The target is a bacterial C_GCAxxG_C_C family protein.

Target sequence: MGKADSAVSLFKKGLNCAQSLLLVYGTELGMDNETALRIATAFGSGMGKMGETCGAVTGAFMIIGLRHGTAHSKDRRSKSRTYELVERFVEKFKARNNTIVCRELVGADMGTPGVGRIIMQKCPKYVHDSAELIEEILEIQAGETVSGQEQLHVPVKGHK

Starting minibinder sequence: SQADEDVEEIEWGYWLLQRQLRRGIQPDVVRQAMRAIEAFLEAETVETARQAIETLEGALQTEGLAEFLQETLEDLVETLREFAQ

A model of the two together, with the target as the first chain:
Amino acid sequence: MGKADSAVSLFKKGLNCAQSLLLVYGTELGMDNETALRIATAFGSGMGKMGETCGAVTGAFMIIGLRHGTAHSKDRRSKSRTYELVERFVEKFKARNNTIVCRELVGADMGTPGVGRIIMQKCPKYVHDSAELIEEILEIQAGETVSGQEQLHVPVKGHK
Amino acid sequence: SQADEDVEEIEWGYWLLQRQLRRGIQPDVVRQAMRAIEAFLEAETVETARQAIETLEGALQTEGLAEFLQETLEDLVETLREFAQ
Repeated sequence: MGKADSAVSLFKKGLNCAQSLLLVYGTELGMDNETALRIATAFGSGMGKMGETCGAVTGAFMIIGLRHGTAHSKDRRSKSRTYELVERFVEKFKARNNTIVCRELVGADMGTPGVGRIIMQKCPKYVHDSAELIEEILEIQAGETVSGQEQLHVPVKGHK
Repeated sequence: SQADEDVEEIEWGYWLLQRQLRRGIQPDVVRQAMRAIEAFLEAETVETARQAIETLEGALQTEGLAEFLQETLEDLVETLREFAQ
């Protein structure tokens, strides 16, 4: 029912961690389903099964970028805010899970027979944690459509 | 579900076989194993699981089988047996 539970359900049905999050949260920010799934494919199992940065974490980065990022190379304020939110996400994720690295979260190298089972047992928690942090950082209340979300933050260019 | 977990592990084992094939180690037995797993992944039925088990158990009889390949095939057989229960 809640979006975090939806993301976990998608993961358990075969999507990778990044796909699951981007499909649930990225599409509400204007990304179409196919694009979300295709872009996020590369980030599975710590970026292409390399066991590096967790797909639940890189998925959150893409979602933060969709909300707060900029298409304008000189929009330094939006870049700085995006980077700050990424740092805040990582700090909070590490507080729960100690690391953002897939092989460390799983406790095994990606080339180890049996690791797929370990991923299915452990990674639903990481998807759920990421979803909760995405909602907290983007000020989205769990399981509720906030009417203020329809009036998304409009970038305001201030004088420096 | 347990079946979804079994499928994920079997997909992982398939990926490990692909890596072994790229290294050129024992490619004929690796290709045989891969085709059996592909048939299972396409249908995800008890029948294709049992057919894959038979093929993989035959592959495990290969003389001089590389240790990593043996471990991978054994994990696949175990997981397919769980799926077929």

All structures and binding effects described here are model predictions and should not be taken for experimental findings.

The binder's Glu8, in helix 1, rests against the target's Gly116 and Met120, and its Phe68, in helix 4, lies on the target's Pro113. Do glutamine in place of Glu8 and glutamate in place of Phe68 compromise predicted recognition of the target?

No, modelled recognition is about the same, and the starting design remains the running best. Gln8 keeps only the Met120 contact, Glu68 finds no lasting partner, and the binder's Glu5 slips off Met120. Either these contacts contribute little here or something offsets their loss.

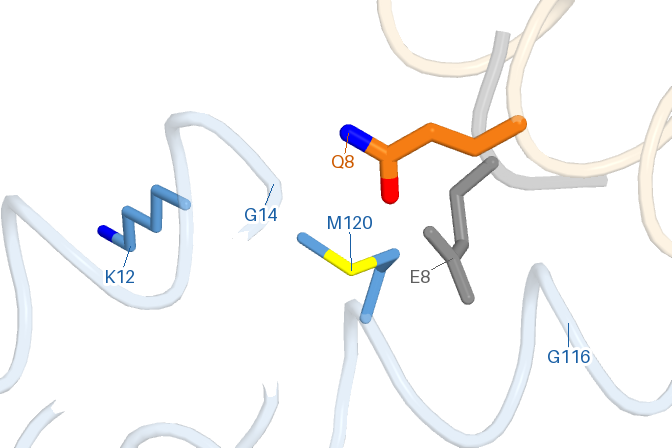
Glutamine in place of Glu8 near the target's Gly116 and Met120, with the old side chain in gray, the new one in orange and target residues in blue. Only one of the repeated predictions is pictured each time, with dashes for its possible hydrogen bonds; the description keeps to bonds found in a majority of the models.

The binder's Glu8 meets Gly116 and Met120 on a helix of the target. Does tyrosine in place of Glu8 help, hurt or leave predicted binding alone?

It helps greatly in the model, and this variant becomes the running best. Tyr8 covers both residues and also reaches the target's Ile119. An aromatic ring probably suits this nonpolar patch better than a carboxylate, especially as glycine has no side chain and lets a flat group lie close. The gain comes even though the binder loses Leu16's contact with Pro113 and Glu82's salt bridge to Arg117.

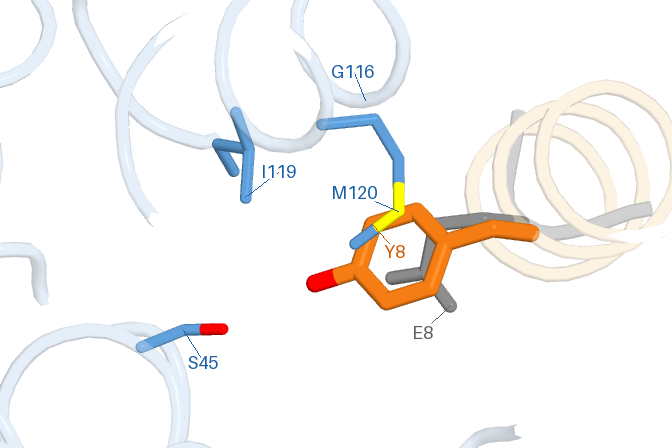
Tyrosine in place of Glu8, with the target's Gly116, Ile119 and Met120.

Along a target loop, the binder's Leu16, in helix 1, touches Gly111, while its Phe68 sits on Pro113. How do methionine in place of Leu16 and tyrosine in place of Phe68 rate as modifications to predicted binding?

Beneficial, most likely, and both are carried forward. Met16 lies along Gly111, Thr112 and Pro113. Tyr68 keeps the proline contact, adds Gly111 and hydrogen-bonds to that glycine's backbone. Elsewhere, the binder's Asp75 settles against Pro113, while its Trp12 loses a hydrogen bond to the Met110 backbone. A flexible methionine may follow the loop better, and the tyrosine hydroxyl offers a bond that phenylalanine cannot, but their contributions cannot be separated.

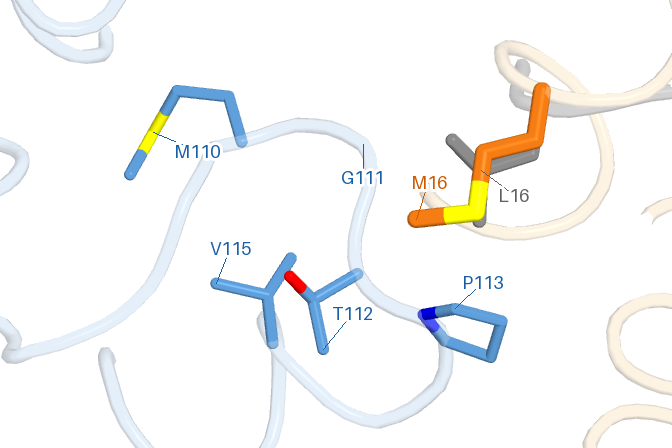
Methionine in place of Leu16, with the target's Gly111, Thr112 and Pro113.

The binder's Glu9, in helix 1, hydrogen-bonds to the backbone of the target's Gly114, Gly116 and Arg117, and forms a salt bridge with that arginine. Its Glu71, in helix 4, only grazes Pro113. Do valine in place of Glu9 and leucine in place of Glu71 make the modelled association less stable?

No, predicted stability is about the same, and neither mutation is kept. Val9 retains only packing against Arg117, while Leu71 makes fuller contact with Pro113. The binder's Met16 comes away from Gly111 and Thr112, and its Asp75 from Pro113. New nonpolar contact may compensate for the lost bonds, though the contacts do not fully explain the tie.

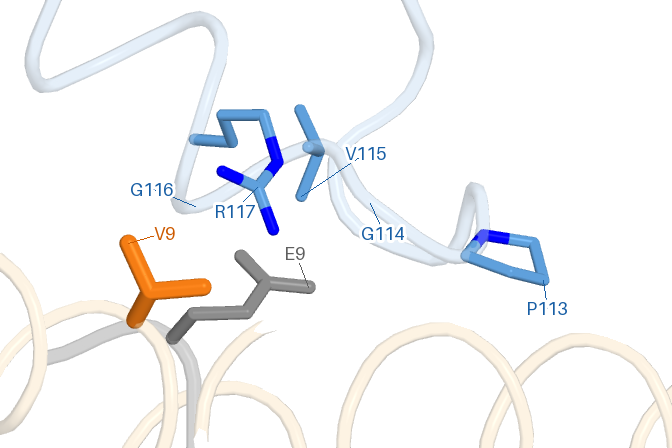
Valine in place of Glu9, with the target's Gly114, Gly116 and Arg117.

In helix 1, the binder's Glu5 leans on the target's Met120, and its Glu9 holds Arg117 and the nearby backbone. Before phenylalanine in place of Glu5 and lysine in place of Glu9 go on an order sheet, are they expected to hurt binding?

Yes, predicted binding suffers badly, and the pair is dropped. The model no longer places the binder with confidence, so there are no new contacts to read. Since valine was tolerated at position 9 in the previous step, losing the glutamate seems an incomplete explanation. Lysine may be repelled by Arg117, and the bulky Phe5 could also be responsible.

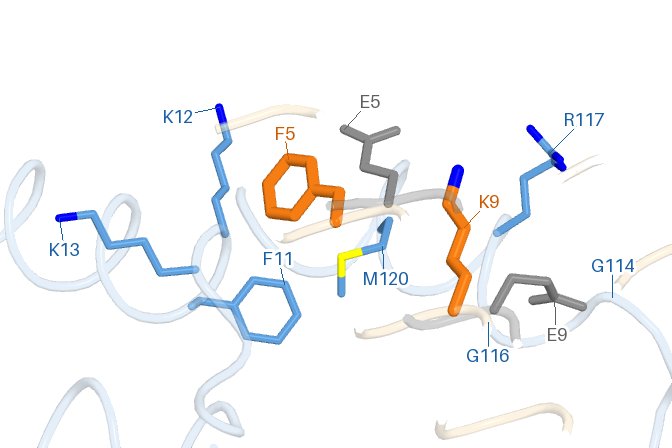
Lysine in place of Glu9 and phenylalanine in place of Glu5, near the target's Gly114, Gly116, Arg117 and Met120.

The binder's Trp12, in helix 1, spans the target's Ser45, Lys49, Met110, Val115, Gly116 and Ile119, and its Met16 follows the loop from Gly111 to Pro113. Which is predicted to bind more strongly, the running best or a variant with phenylalanine in place of Trp12 and arginine in place of Met16?

The running best, by a wide predicted margin. Phe12 no longer reaches Ser45, Arg16 misses Thr112, and the binder's Glu9 loses its salt bridge to Arg117. The smaller ring probably underfills the tryptophan's site, and arginine brings charge to an uncharged stretch of loop. Either could account for much of the loss.

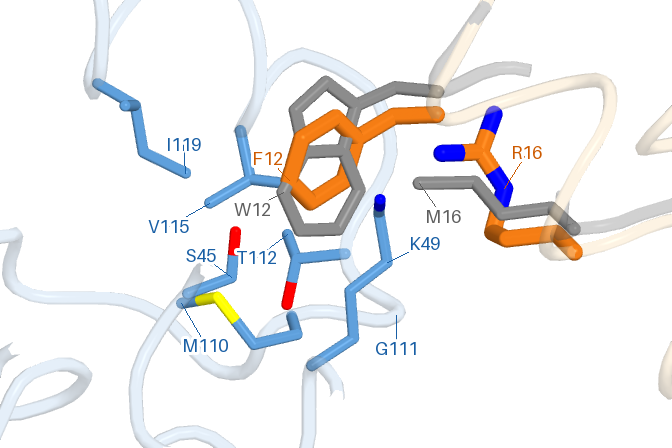
Phenylalanine in place of Trp12 and arginine in place of Met16, with target residues including Ser45, Met110, Thr112 and Ile119.

In helix 4, the binder's Thr72 brushes the target's Pro113, while its Asp75 rests on that proline and forms a salt bridge with Arg117. Do valine in place of Thr72 and asparagine in place of Asp75 compromise predicted recognition?

No, modelled recognition improves, and both mutations join the running best. Val72 still only brushes Pro113. Asn75 stays on the proline and now meets Arg117 through a hydrogen bond, and the binder's Glu9 also loses its salt bridge to that arginine. The contacts offer no clear explanation. Perhaps a neutral amide is easier to bury beside proline, or valine suits the helix better than threonine.

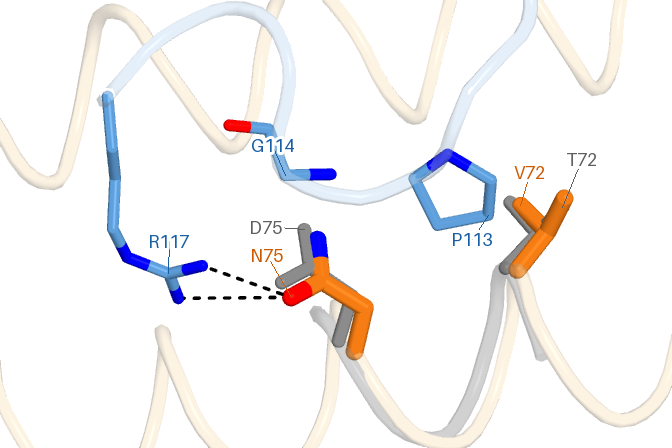
Asparagine in place of Asp75 and valine in place of Thr72, with the target's Pro113 and Arg117.

The binder's Glu71 sits at the edge of the interface, just within reach of the target's Pro113. Is alanine in place of Glu71 predicted to help, hurt or be neutral?

It is neutral in the model, so glutamate stays. Ala71 has the same marginal contact with the proline. Together with the earlier leucine variant, this suggests that little depends on this side chain.

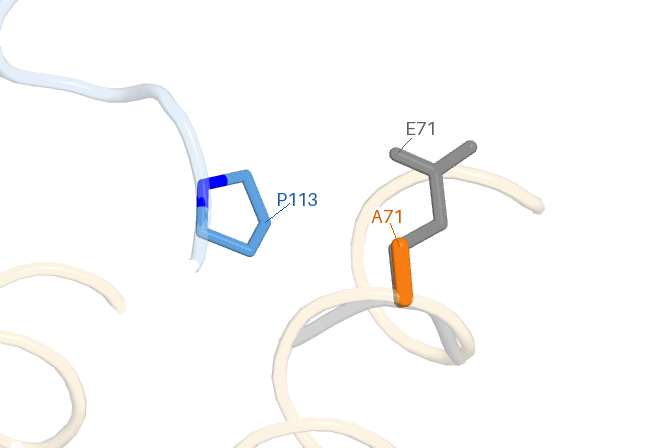
Alanine in place of Glu71, with the target's Pro113.

The binder's Met16 covers the target's Gly111, Thr112 and Pro113, and its Tyr68 lies over Gly111 and Pro113 while bonding to the Gly111 backbone. How do alanine in place of Met16 and lysine in place of Tyr68 rate for predicted binding?

Very harmful, most likely, and neither is kept. Ala16 makes no sustained contact, and Lys68 preserves the backbone hydrogen bond but none of the packing. A new salt bridge from the binder's Arg19 to the target's Asp109 does not rescue the design. Uncovering the loop from both sides is the probable cause. Position 68 lost its ring with little effect in the first step, so the blame cannot simply go to lysine.

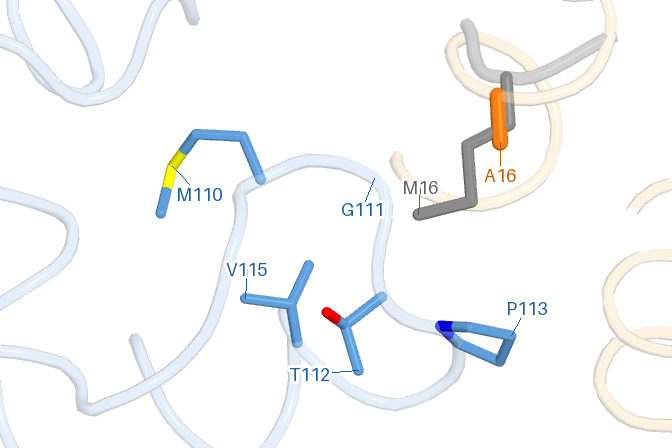
Alanine in place of Met16, with the target's Gly111, Thr112 and Pro113.

The binder's Arg19, in helix 1, and Val72 lightly touch the target's Gly111 and Pro113, respectively. Do lysine in place of Arg19 and threonine in place of Val72 make the modelled association less stable?

Yes, it is predicted to be less stable, and the running best stands. Lys19 loses touch with the target, Thr72 still grazes Pro113, and the binder's Trp15 comes off Met110. Arginine may help position the nearby tryptophan, or the return to threonine may undo part of an earlier gain.

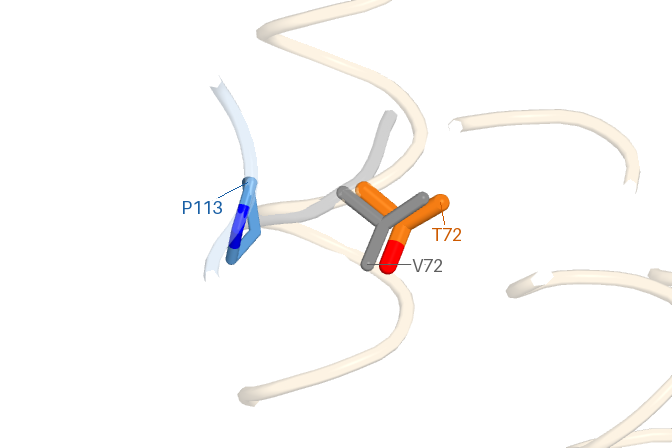
Threonine in place of Val72, with the target's Pro113.

The binder's Gln2, at the start of helix 1, has no regular contact with the target. Before arginine in place of Gln2 is ordered, is it expected to hurt binding?

No, it is essentially neutral in the model, and is not carried forward. Arg2 also stays clear of the target, so its charge probably just faces solvent.

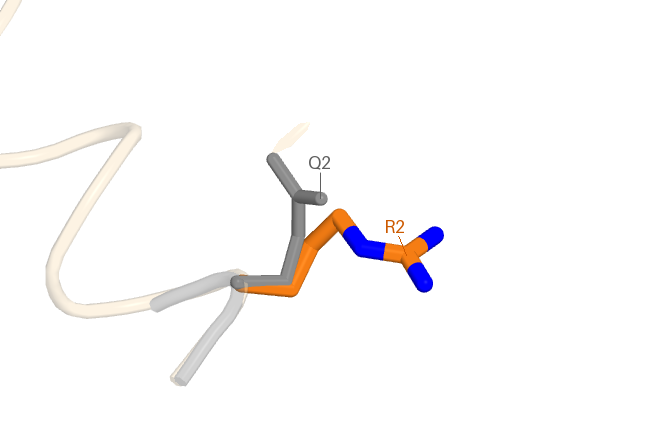
Arginine in place of Gln2, with no target residue close enough to be drawn.

The binder's Glu5 now only skims the target's Met120, as its Arg19 does Gly111. Ranked against the running best, does a variant with alanine in place of Glu5 and lysine in place of Arg19 have stronger or weaker predicted binding?

The running best is predicted to bind more strongly and is retained. Neither new residue holds a target contact, and the binder's Trp15 again leaves Met110. Two different pairs containing Lys19 have now lost ground, which casts suspicion on that mutation, although it is never tested alone.

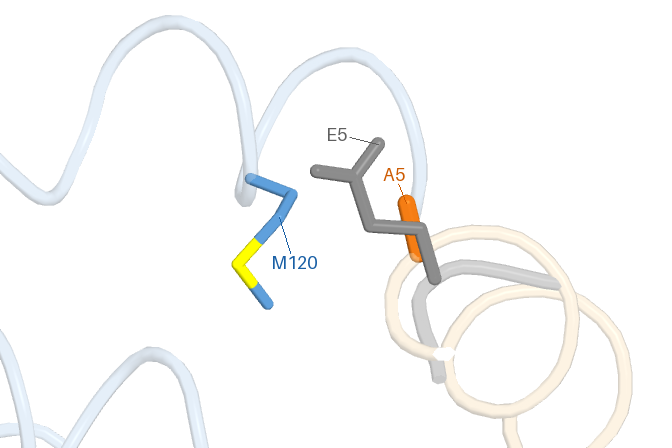
Alanine in place of Glu5, with the target's Met120.

The binder's Arg19 lies at the fringe of the target's Gly111, and its Thr79, in helix 4, hydrogen-bonds to Arg117. Do tyrosine in place of Arg19 and proline in place of Thr79 compromise predicted recognition?

Yes, modelled recognition is severely compromised, and both are discarded. No reliable bound arrangement emerges. Proline lacks both the threonine hydroxyl and the backbone NH that a helix needs, so it may distort helix 4 as well as release Arg117. Tyr19 may share the responsibility.

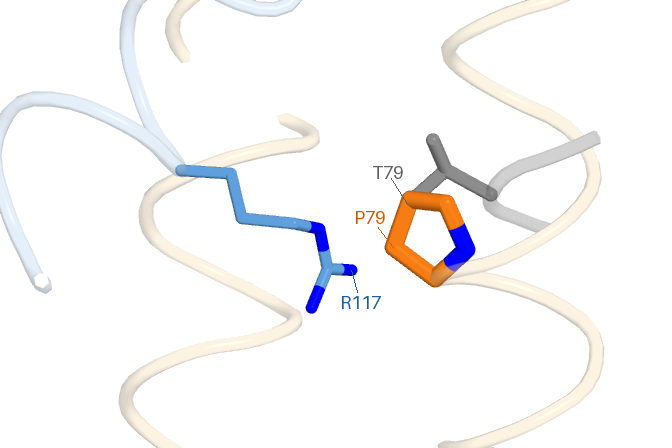
Proline in place of Thr79, with the target's Arg117.

The binder's Glu9 hydrogen-bonds to the backbone of the target's Gly114, Gly116 and Arg117. Does aspartate in place of Glu9 help, hurt or make no difference to predicted binding?

It hurts in the model, so glutamate stays. Asp9 lies against all three residues and still bonds to Gly116 and Arg117, but the bond to Gly114 is gone. The charge is unchanged, so reach is the likely issue. The earlier valine variant held level without any of these bonds, perhaps because Leu71 compensated, or because a poorly placed carboxylate costs more than having none.

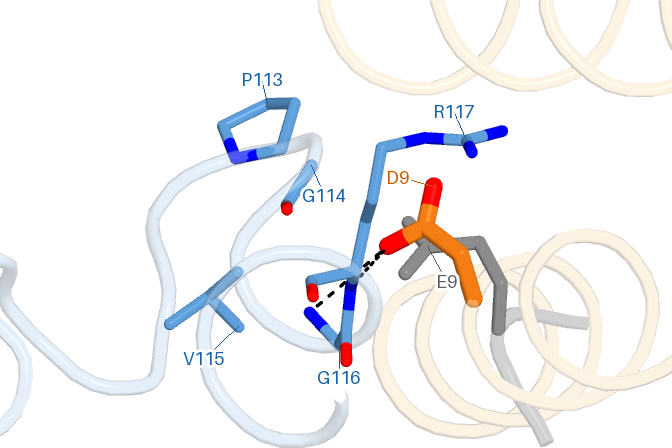
Aspartate in place of Glu9, with the target's Gly114, Gly116 and Arg117.

In helix 4, the binder's Glu78 makes no persistent target contact, and its Glu82 just reaches the target's Arg117. How do serine in place of Glu78 and phenylalanine in place of Glu82 rate as modifications to predicted binding?

Harmful, most likely, and neither is kept. Neither new residue engages the target, and the binder's Trp15 loses its Met110 contact. Removing two negative charges may weaken long-range attraction to Arg117, but the direct contacts explain little.

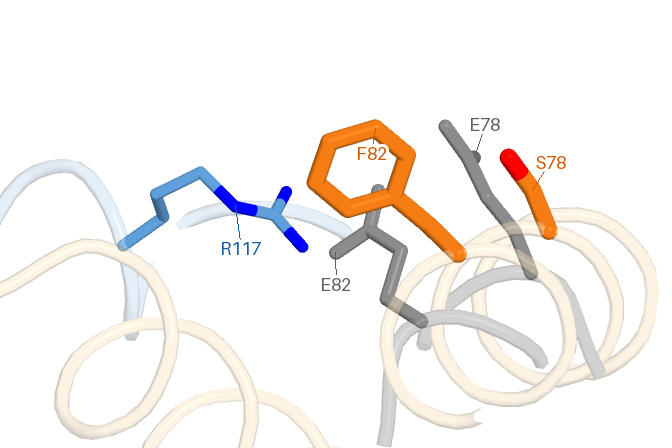
Phenylalanine in place of Glu82 and serine in place of Glu78, with the target's Arg117.

The best design overall carries Tyr8, Met16, Tyr68, Val72 and Asn75. It is predicted to bind far better than the starting design, and its interface is modelled with confidence.

Final sequence: SQADEDVYEIEWGYWMLQRQLRRGIQPDVVRQAMRAIEAFLEAETVETARQAIETLEGALQTEGLAEYLQEVLENLVETLREFAQ

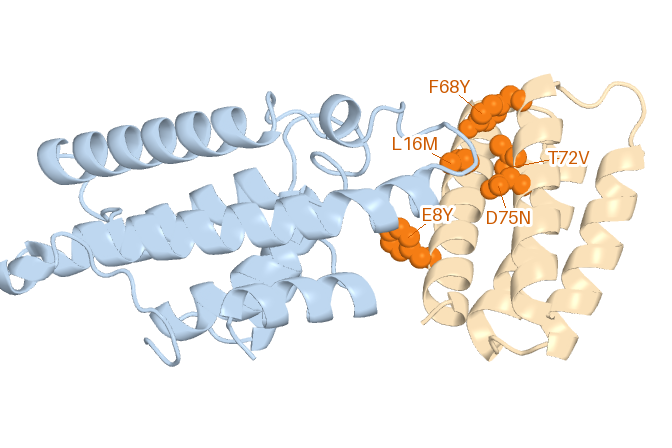
The whole final complex, with the target in pale blue, the binder in pale orange and the side chains that differ from the start as orange spheres.

For this target, the predictions favor a binder whose helices 1 and 4 cover the loop and helix running from Met110 to Met120. The clearest gain comes from tyrosine at binder position 8, lying across the target's Gly116, Ile119 and Met120. Beside it, the binder's Trp12 fills the broad site between Ser45, Met110 and Ile119, and its Trp15 rests on Lys49 and Met110. The loop from Gly111 to Pro113 appears best served by a long nonpolar side chain at binder position 16, paired with a tyrosine at 68 that both packs and bonds to the backbone.

Around the target's Arg117, well-placed hydrogen bonds seem to matter more than salt bridges. The predictions favor glutamate over aspartate at binder position 9, asparagine at 75 together with valine at 72, and keeping Thr79. They also lean toward retaining the binder's Arg19, Glu78 and Glu82, while positions 2 and 71 look permissive. The changes to avoid, with the caution that each was tested as part of a pair, are positive charge at 9, a smaller ring at 12, a tiny or charged residue at 16, and proline within helix 4.